Nanobody variants against a Flavobacteriales putative glucan synthesis protein

The site on this putative glucan synthesis protein from Flavobacteriales poses a problem of mixed chemistry. Much of it is built from loops, with acidic side chains lying among aromatic and aliphatic ones. A binder has to cover nonpolar surface while making up for the water it strips from polar groups. The binder here is a 126-residue nanobody. All structures and outcomes on this page come from computation, and none from measurement.

Target sequence: MDKIIDKYLDEIITLDLNSRPIKIEPEMADKNADQYQEWNKWFPIKSTVTDKELQELEKEIGYKLPDSYKSFLKHKHFYEFYIAECSFCSHPVNTWRVELMKMIFNDYPSENLIETGRIPFASWSDWGLLCFDTTLKCENFEYPIVLWDHEVYDEFQLQYENFENMMIELAQEHEEQRG

Starting nanobody: QVQLVESGGGLVQPGGSLRLSCAASGFPEPFRRKAVMGWFRQAPGQGLEAVAAINNIFGRTYYADSVKGRFTISRDNSKNTLYLQMNSLRAEDTAVYYCAARFRPGFFGAGSIDYWGQGTLVTVSS

Co-folded model of the target and the binder:
Amino acid sequence: MDKIIDKYLDEIITLDLNSRPIKIEPEMADKNADQYQEWNKWFPIKSTVTDKELQELEKEIGYKLPDSYKSFLKHKHFYEFYIAECSFCSHPVNTWRVELMKMIFNDYPSENLIETGRIPFASWSDWGLLCFDTTLKCENFEYPIVLWDHEVYDEFQLQYENFENMMIELAQEHEEQRG
Amino acid sequence: QVQLVESGGGLVQPGGSLRLSCAASGFPEPFRRKAVMGWFRQAPGQGLEAVAAINNIFGRTYYADSVKGRFTISRDNSKNTLYLQMNSLRAEDTAVYYCAARFRPGFFGAGSIDYWGQGTLVTVSS
């Protein structure tokens, strides 16, 4: 999984897609560049997320997270990360928890998602959400991943067997689309 | 600065057509490649509804079920302009239409929009 994360983070940098019109946290900023007024480059850094922080997060959301997803959160910080049609929740060094809590509780209808046992963690093709589905059978909290379309509030479509399988399949899908 | 300016609204009869335009300015190259742009609308006394969106990285288009088959979103990257072709218009399409943009890929919902236009009124009436 770490090699997949690194490969596609490096692609964002190579394609010059690693800039944003919002202030960059100093740890993630380009040390050799003048501060630009409108668009500033960011770079991924080694994650500072701890197991204690993840345990506190699980307590707040009321569900265990997959170990594979926790490994993802502990690998690198980034502002933007996407593979194929999946766009991950922003994971900045000092605000990653705030960003994830907003996605889970605030940005989308919590009564349709987290309150029914679906934990959103990424966007799908800008019109849907990928969620861990805690209501489906799995081993060791490695939940299946379902797609929620915001036009169809009560329906979830099974997309991936678990997070690790999703990352492998996203990499394959990405390479097929780009040739 | 990023600015979005809508045009093309007006009065049209049911069954008619209208094309909305959104002229975008202040967009550096990375934004033009990764932005999600689209349209929201707000009917009188209603909340904002996402109508259509287009993603420049993947070239994909998305539509609300209420407009599928009738509306077409497109973008001219050389003119930095977003379009909404609205055909077979109905009275329930009456609303203020807003051009909207995110500076990166991700869910196109009202709470996730980084830039808004001022809106253009579309009235579908006899």
């Amino acid at each position: 999984m770490d090699k997949i994360i690194d490969k596609y983070l490096d692609e964002i940098i190579t394609l010059d897609l690693n800039s944003r019109p919002i202030k960059i946290e100093p740890e993630m900023a380009d040390k050799n560049a003048d501060q630009y007024q409108e668009w500033n480059k960011w770079f991924p850094i080694k994650s500072t997320v701890t197991d204690k922080e993840l345990q506190e997060l699980e307590k707040e959301i009321g569900y265990k997270l997959p170990d594979s997803y926790k490994s993802f959160l502990k690998h690198k910080h980034f502002y933007e990360f996407y593979i194929a049609e999946c766009s991950f929740c922003s994971h900045p060094v000092n605000t990653w928890r705030v960003e994830l809590m907003k996605m889970i509780f605030n940005d989308y209808p919590s009564e349709n998602l987290i309150e029914t046992g679906r934990i959103p963690f990424a966007s799908w093709s800008d019109w849907g959400l990928l969620c861990f589905d805690t209501t489906l059978k799995c081993e060791n909290f490695e939940y299946p991943i379902v797609l929620w379309d915001h036009e169809v509030y009560d329906e979830f479509q099974l997309q991936y067997e678990n997070f690790e399988n999703m990352m492998i399949e996203l990499a394959q899908e990405h390479e097929e689309q780009r040739g | 600065q990023v600015q979005l300016v809508e045009s093309g609204g007006g009065l049209v009869q049911p069954g008619g057509s209208l094309r909305l335009s959104c002229a975008a300015s202040g967009f550096p190259e990375p934004f033009r490649r990764k932005a999600v742009m689209g349209w929201f609308r707000q009917a009188p006394g209603q909340g904002l509804e996402a109508v259509a969106a287009i993603n420049n990285i993947f070239g994909r288009t998305y539509y609300a079920d209420s407009v599928k088959g009738r509306f077409t979103i497109s973008r001219d990257n050389s003119k930095n302009t977003l379009y909404l072709q609205m055909n077979s218009l109905r009275a329930e399409d009456t609303a203020v239409y807003y051009c909207a943009a995110r500076f990166r890929p991700g869910f196109f919902g009202a709470g996730s929009i980084d830039y808004w236009g001022q809106g253009t009124l579309v009235t579908v009436s006899s």

Numbering is sequential along each chain and follows no antibody scheme. Each candidate is made from the running best and compared with it. At first that is the starting nanobody, which has no reliable predicted placement on the target.

For the candidate carrying p.Arg33Lys in CDR1 with p.Phe103Leu, p.Phe107Ile and p.Tyr115Trp in CDR3, the prediction is that it binds the target worse. Each mutation keeps the broad character of the side chain while altering its shape. Neither design docks convincingly, so there are no contacts to explain the difference.

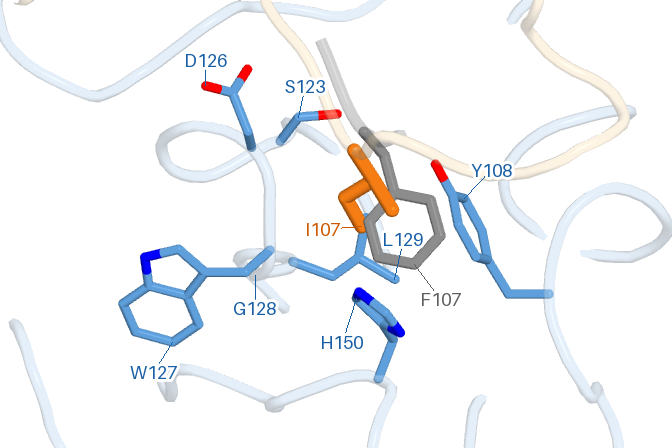
The binder's p.Phe107Ile near target Tyr108, Trp127 and His150, with the old side chain gray, the new one orange and target residues blue. In every panel, a dashed line is a polar contact in that particular model; the discussion ignores those that don't recur across predictions.

If p.Phe31Val is introduced into CDR1, predicted binding improves greatly. The nanobody now takes a defined position, with its Val31 against target Trp39, a reasonable pairing of a nonpolar side chain with an indole ring. With no dependable earlier pose for comparison, the contacts do not explain the size of the gain. This candidate becomes the running best.

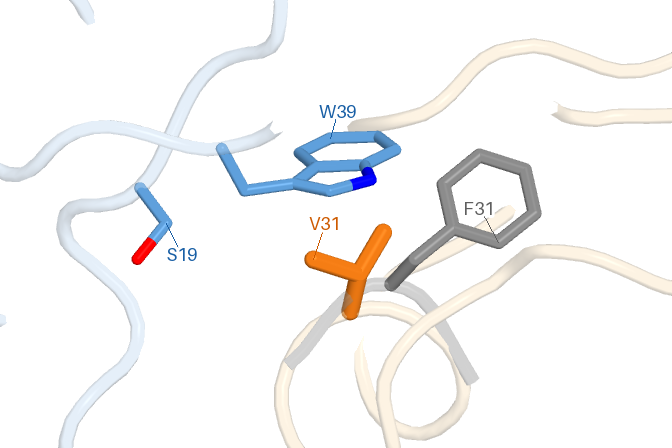
The binder's p.Phe31Val with target Ser19 and Trp39.

In brief, p.Phe103Ser in CDR3 seems to hurt modelled binding badly. Binder Phe103 lies against target Arg20, Pro21, Ile22 and Trp39, whereas serine finds no lasting partner. Elsewhere, binder Phe27, Asn55 and Phe58 lose their packing on target Trp39, Asp126 and Glu85 respectively, although binder Ile57 gains target Leu17. Serine is probably too small and polar to cover the patch that the ring spans.

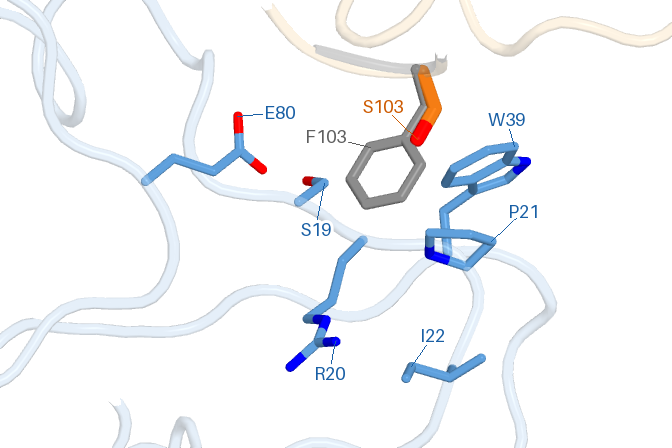
The binder's p.Phe103Ser with target Arg20, Pro21, Ile22 and Trp39.

Setting p.Val31Ile, p.Arg104Lys, p.Pro105Leu and p.Gly106Tyr against the running best gives a large predicted advantage to the running best. Before the change, binder Val31, Arg104 and Pro105 touch target Trp39, Glu80 and Tyr82 respectively, and the backbone of binder Gly106 hydrogen-bonds to target Asp126. Afterwards no pose can be trusted. Replacing an adjacent proline and glycine may reshape CDR3, but the effects of the mutations cannot be separated.

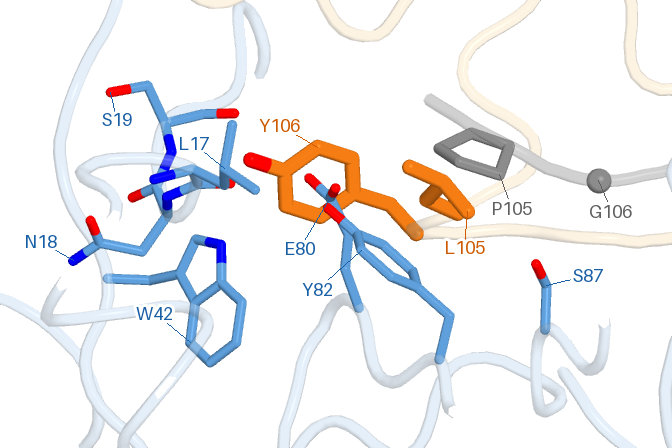
The binder's p.Gly106Tyr and p.Pro105Leu, laid onto the earlier design's pose, with target Glu80, Tyr82 and Ser87.

With p.Pro30Leu, p.Lys34His, p.Arg104His and p.Phe107Thr, the candidate is expected to bind far worse. Its placement is uncertain. In the running best, binder Pro30 meets target Asp16, and binder Phe107 occupies a largely aromatic pocket. Binder Lys34, in CDR1, hydrogen-bonds to the backbone of target Leu17 and Ser19 and forms a salt bridge with target Glu80, which binder Arg104 also touches. Histidine is shorter and mostly neutral, so lost charge pairing is one plausible cause, and poorer filling of the pocket is another.

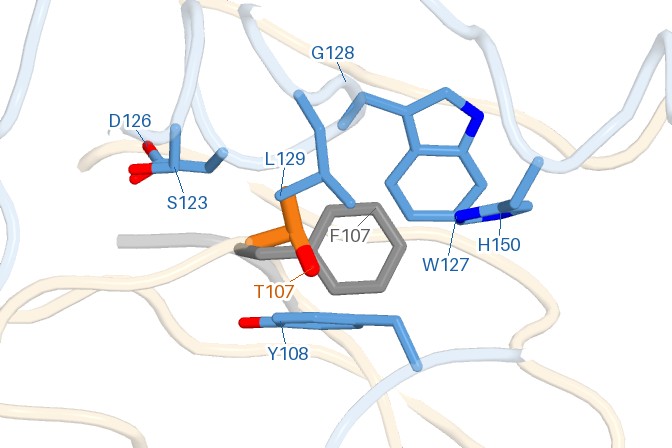
The binder's p.Phe107Thr, laid onto the earlier design's pose, with target Tyr108, Trp127, Leu129 and His150.

If p.Phe107His is introduced alone, binding is predicted to weaken. In CDR3, Phe107 nestles among target Tyr108, Trp127, Gly128, Leu129, Trp148 and His150, and its backbone hydrogen-bonds to target Ser123. Histidine keeps most of this and adds a hydrogen bond to target His150, but loses target Leu129 and Trp148. The pocket appears to prefer a nonpolar occupant, perhaps because the new bond does not repay the cost of taking an imidazole out of water.

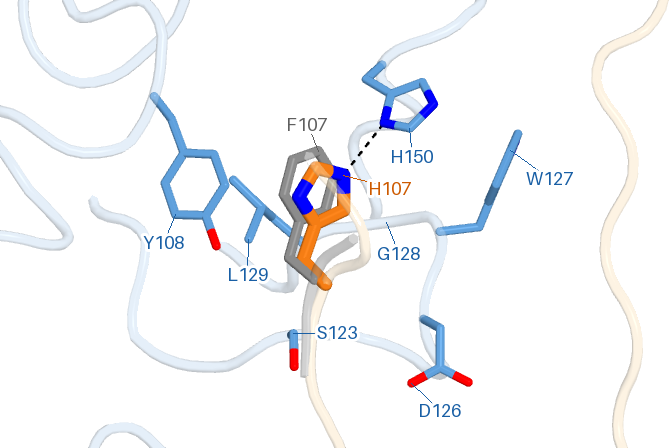
The binder's p.Phe107His with target Tyr108, Trp127, Leu129 and His150.

Taken together, p.Arg33Ser, p.Phe58Tyr, p.Phe107Ile and p.Phe108Tyr seem to hurt computed binding severely. In the running best, binder Arg33 hydrogen-bonds to the backbone of target Leu15, and Phe58 in CDR2 covers target Ala84, Glu85 and Ser125. Binder Phe108, next to the pocket residue, rests on target Trp127 and pairs backbone to backbone with target Asp126. The candidate has no settled pose, so it is unclear whether the shortened side chain, the added hydroxyls or the reshaped pocket residue matters most.

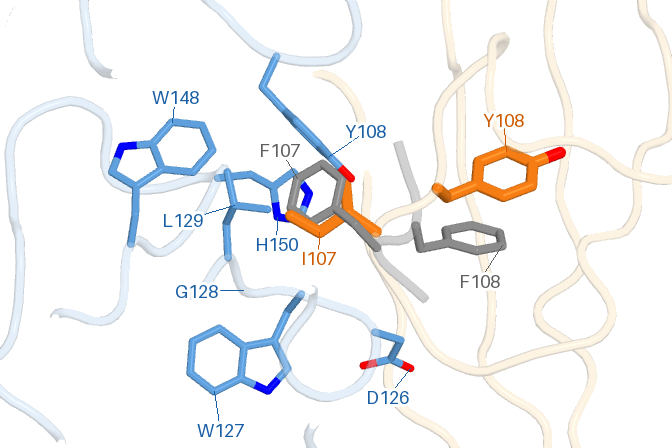
The binder's p.Phe107Ile and p.Phe108Tyr with target Asp126, Trp127, Trp148 and His150.

Comparing p.Lys34Gly, p.Tyr62Phe, p.Arg104Lys and p.Gly106Leu with the running best, the prediction strongly favors the running best. The candidate cannot be placed with confidence. Glycine removes the binder's Lys34 salt bridge to target Glu80. In CDR2, Tyr62 hydrogen-bonds to target Ser125 and leans on target Trp127, and phenylalanine lacks the hydroxyl for such bonding. Either loss could contribute, as could the CDR3 changes beside target Glu80 and Asp126.

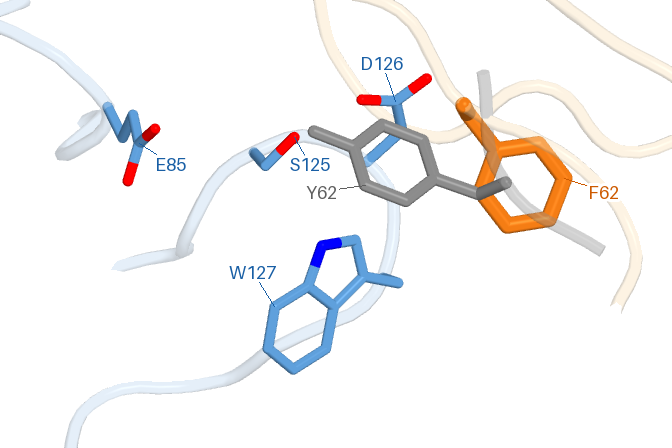
The binder's p.Tyr62Phe with target Glu85, Ser125, Asp126 and Trp127.

For the p.Val36Tyr candidate, altered in CDR1, the prediction is much poorer binding. Binder Val36 sits against target Asp126, which binder Asn55, Gly106 and Phe108 also engage. With tyrosine, no convincing complex forms in the model. A large ring probably does not fit in this crowded spot and may displace the neighboring hydrogen bonds.

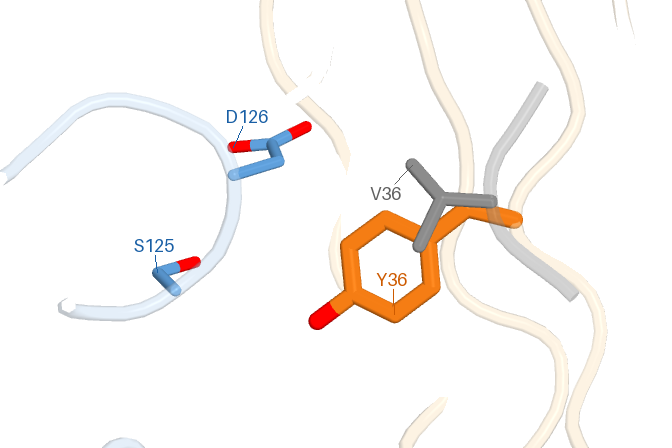
The binder's p.Val36Tyr with target Ser125 and Asp126.

If p.Gly26Arg, p.Asn55Ser, p.Phe103Tyr and p.Phe107Leu are introduced together, binding is predicted to improve. Ser55 in CDR2 preserves the hydrogen bond to target Asp126. Binder Tyr103 keeps its ring on target Arg20, Pro21 and Trp39, giving up Ile22 and adding a hydrogen bond to Arg20. Binder Leu107 retains the pocket contacts except target Trp148, which fits a preference for nonpolar side chains there. Arg26 in CDR1 only grazes target Glu38 and Trp39, while binder Phe27 and Pro30 come away from target Trp39 and Asp16. No single mutation can be credited, and all four are carried forward in the new running best.

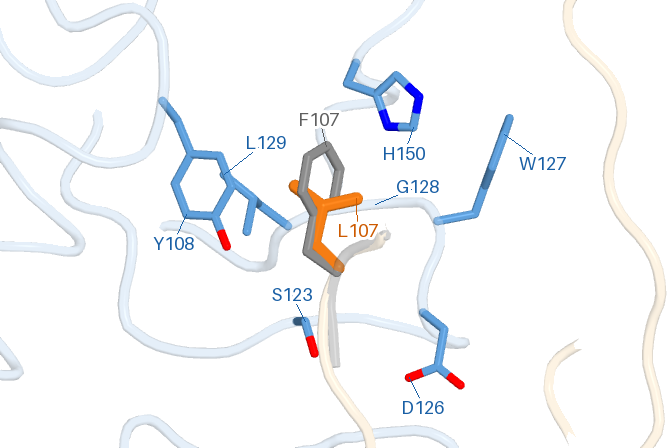
The binder's p.Phe107Leu with target Tyr108, Trp127, Leu129 and His150.

In short, p.Tyr115Asn in CDR3 seems to hurt predicted binding greatly. Binder Tyr115 only brushes target Pro21 and Trp39, and asparagine makes no consistent contact. Binder Tyr103 also loses its packing against target Arg20. The direct contacts are too slight to account for the drop, so the Tyr115 ring may serve mainly to support the loop.

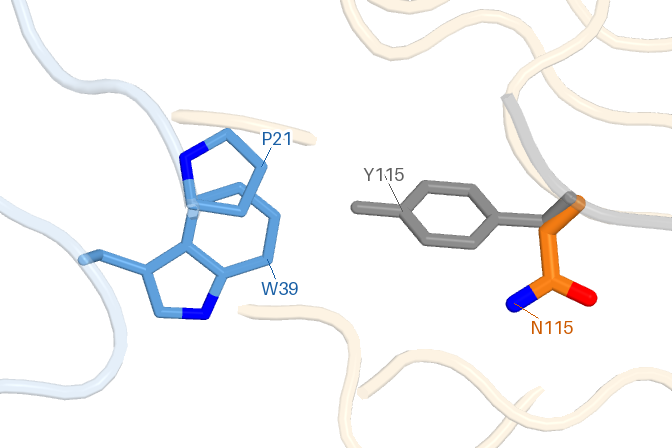
The binder's p.Tyr115Asn with target Pro21 and Trp39.

Weighing p.Arg33Ala, p.Ser55Lys, p.Arg60Asn and p.Ser112Val against the running best leaves the running best far ahead in modelled binding. Binder Lys55 trades a hydrogen bond for a salt bridge with target Asp126, while Asn60, also in CDR2, makes the opposite trade at target Glu85. Binder Ala33 loses the bond to target Leu15, and binder Val112 loses a faint contact with target Tyr108. Binder Phe58 slips off target Ser125 and Asp126, though binder Pro30 regains target Asp16. A new salt bridge evidently need not offset losses around it.

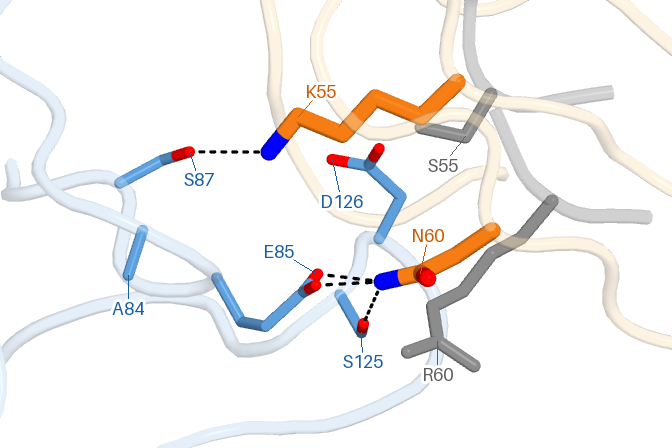
The binder's p.Ser55Lys and p.Arg60Asn with target Glu85, Ser125 and Asp126.

With p.Gly106Lys in CDR3, the candidate is expected to bind far worse. The glycine backbone hydrogen-bonds to target Asp126, whereas the lysine version has no dependable docking. A positive charge might seem suited to an aspartate, but the loop probably needs glycine's small size or backbone freedom to approach this closely.

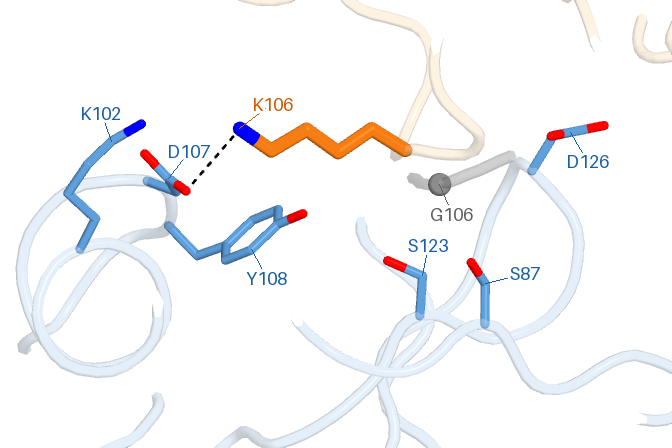
The binder's p.Gly106Lys with target Ser87, Tyr108, Ser123 and Asp126.

If p.Val36Ile, p.Phe58Tyr, p.Gly106Ala and p.Phe108His are introduced, computed binding weakens sharply. All of the original binder residues touch target Asp126, Val36 and Phe58 by packing and Gly106 and Phe108 through backbone hydrogen bonds. The candidate's position is unresolved. Even modest additions of bulk or polarity may be too much when they converge on one target loop, although none is tested alone.

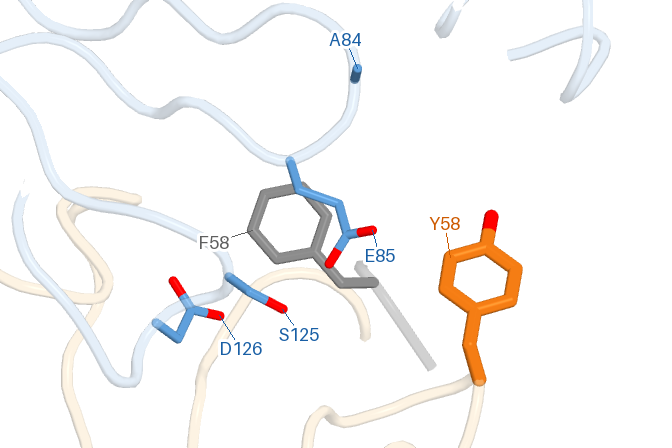
The binder's p.Phe58Tyr, laid onto the earlier design's pose, with target Ala84, Glu85, Ser125 and Asp126.

On its own, p.Arg33Pro in CDR1 seems to do great harm to predicted binding. The hydrogen bond to the backbone of target Leu15 disappears, and proline rests on target Leu17 instead. Binder Pro30 picks up target Asp16, but binder Ser55 loses its packing on target Asp126. Proline cannot donate a hydrogen bond and also restricts the backbone, and either property could explain the result.

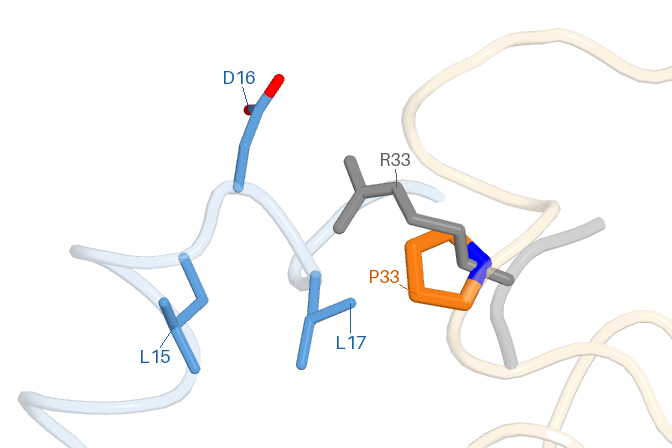
The binder's p.Arg33Pro with target Leu15, Asp16 and Leu17.

Between the candidate with p.Arg33Leu, p.Lys34His, p.Val36Asn and p.Tyr62Ile and the running best, the predicted advantage goes heavily to the running best. No credible pose emerges for the candidate. It replaces the side chains that bond to target Leu15, Leu17, Ser19, Glu80 and Ser125, and puts an amide where valine meets target Asp126. Losing so many polar anchors together is a likely cause, with the share of each unknown.

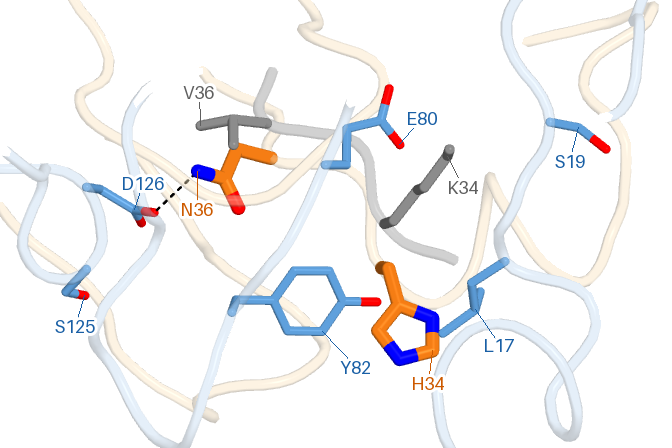
The binder's p.Lys34His and p.Val36Asn with target Leu17, Ser19, Glu80 and Asp126.

For p.Val31Phe, which restores the starting residue in CDR1, the prediction is that binding stays about the same. Both side chains lie against target Trp39. Binder Pro30 gains that tryptophan too, and binder Arg33 gains a hydrogen bond to the backbone of target Asp16. Binder Ile57 shifts from target Tyr82 to Leu17, and binder Phe58 loses target Ala84. The large earlier benefit of valine therefore seems to depend on the surrounding sequence. The running best keeps Val31.

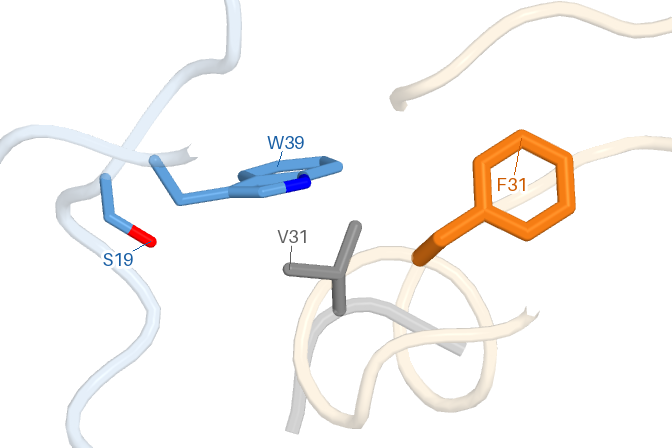
The binder's p.Val31Phe with target Ser19 and Trp39.

If p.Arg26Gly returns that CDR1 position to its starting residue, binding is predicted to improve. Arginine skims target Glu38 and Trp39, and glycine skims only Trp39. The clearer change is nearby, where binder Phe27 settles back onto target Trp39 and binder Pro30 onto target Asp16. Glycine plausibly lets the loop lie closer to the target. This candidate becomes the running best.

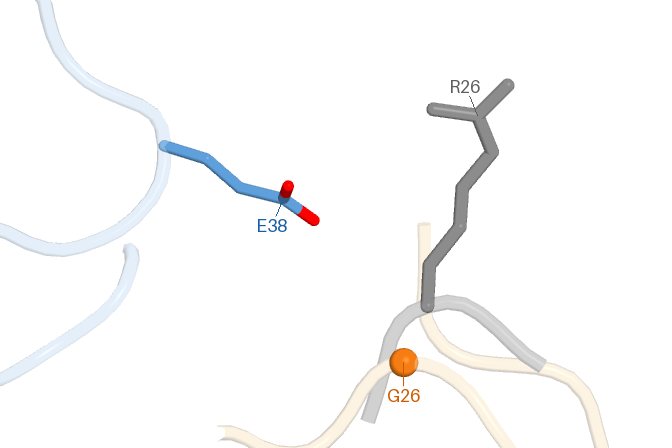
The binder's p.Arg26Gly with target Glu38.

That candidate is the best of the series. It differs from the start by p.Phe31Val, p.Asn55Ser, p.Phe103Tyr and p.Phe107Leu, the latter three tested only as a group. Its predicted binding is far better than the start's, and its interface is modelled with moderate confidence.

Best sequence: QVQLVESGGGLVQPGGSLRLSCAASGFPEPVRRKAVMGWFRQAPGQGLEAVAAISNIFGRTYYADSVKGRFTISRDNSKNTLYLQMNSLRAEDTAVYYCAARYRPGLFGAGSIDYWGQGTLVTVSS

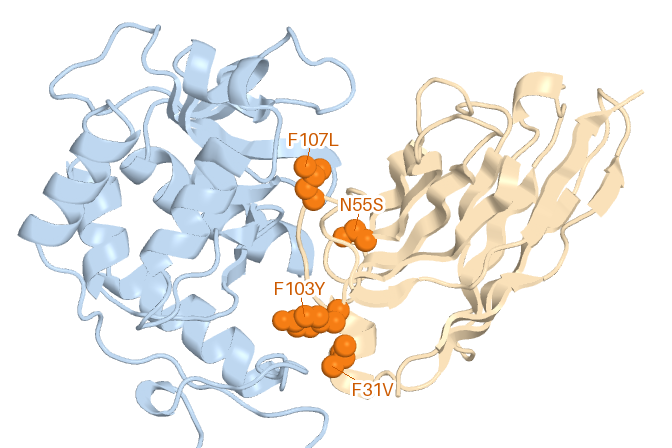
The whole final complex, with the target pale blue, the binder pale orange and the side chains that differ from the start as orange spheres.

The predictions favor a binder that closely surrounds target Ser125, Asp126 and Trp127. On the binder side, that means a compact Val36, a hydrogen-bonding serine or asparagine at 55, the ring and hydroxyl of Tyr62, and backbone bonds from Gly106 and Phe108. They favor nonpolar leucine or phenylalanine at binder position 107, in the pocket by target Leu129, and an aromatic ring at binder position 103 across target Arg20, Pro21 and Trp39. Binder Tyr115 and Gly26 seem to help indirectly, and binder position 31 accepts valine or, in one background, phenylalanine. The preferred designs also keep binder Arg33 bonded to the target backbone, binder Phe58 over target Glu85, and binder Lys34 and Arg60 paired with target Glu80 and Glu85, though the evidence for Phe58, Lys34 and Arg60 comes only from combined mutations.

Within the binder, the predictions disfavor bulk at 36 or 106, small polar replacements for the rings at 103 and 115, histidine at 107 and proline at 33. They give little support to adding a hydrogen bond or salt bridge at the expense of existing packing.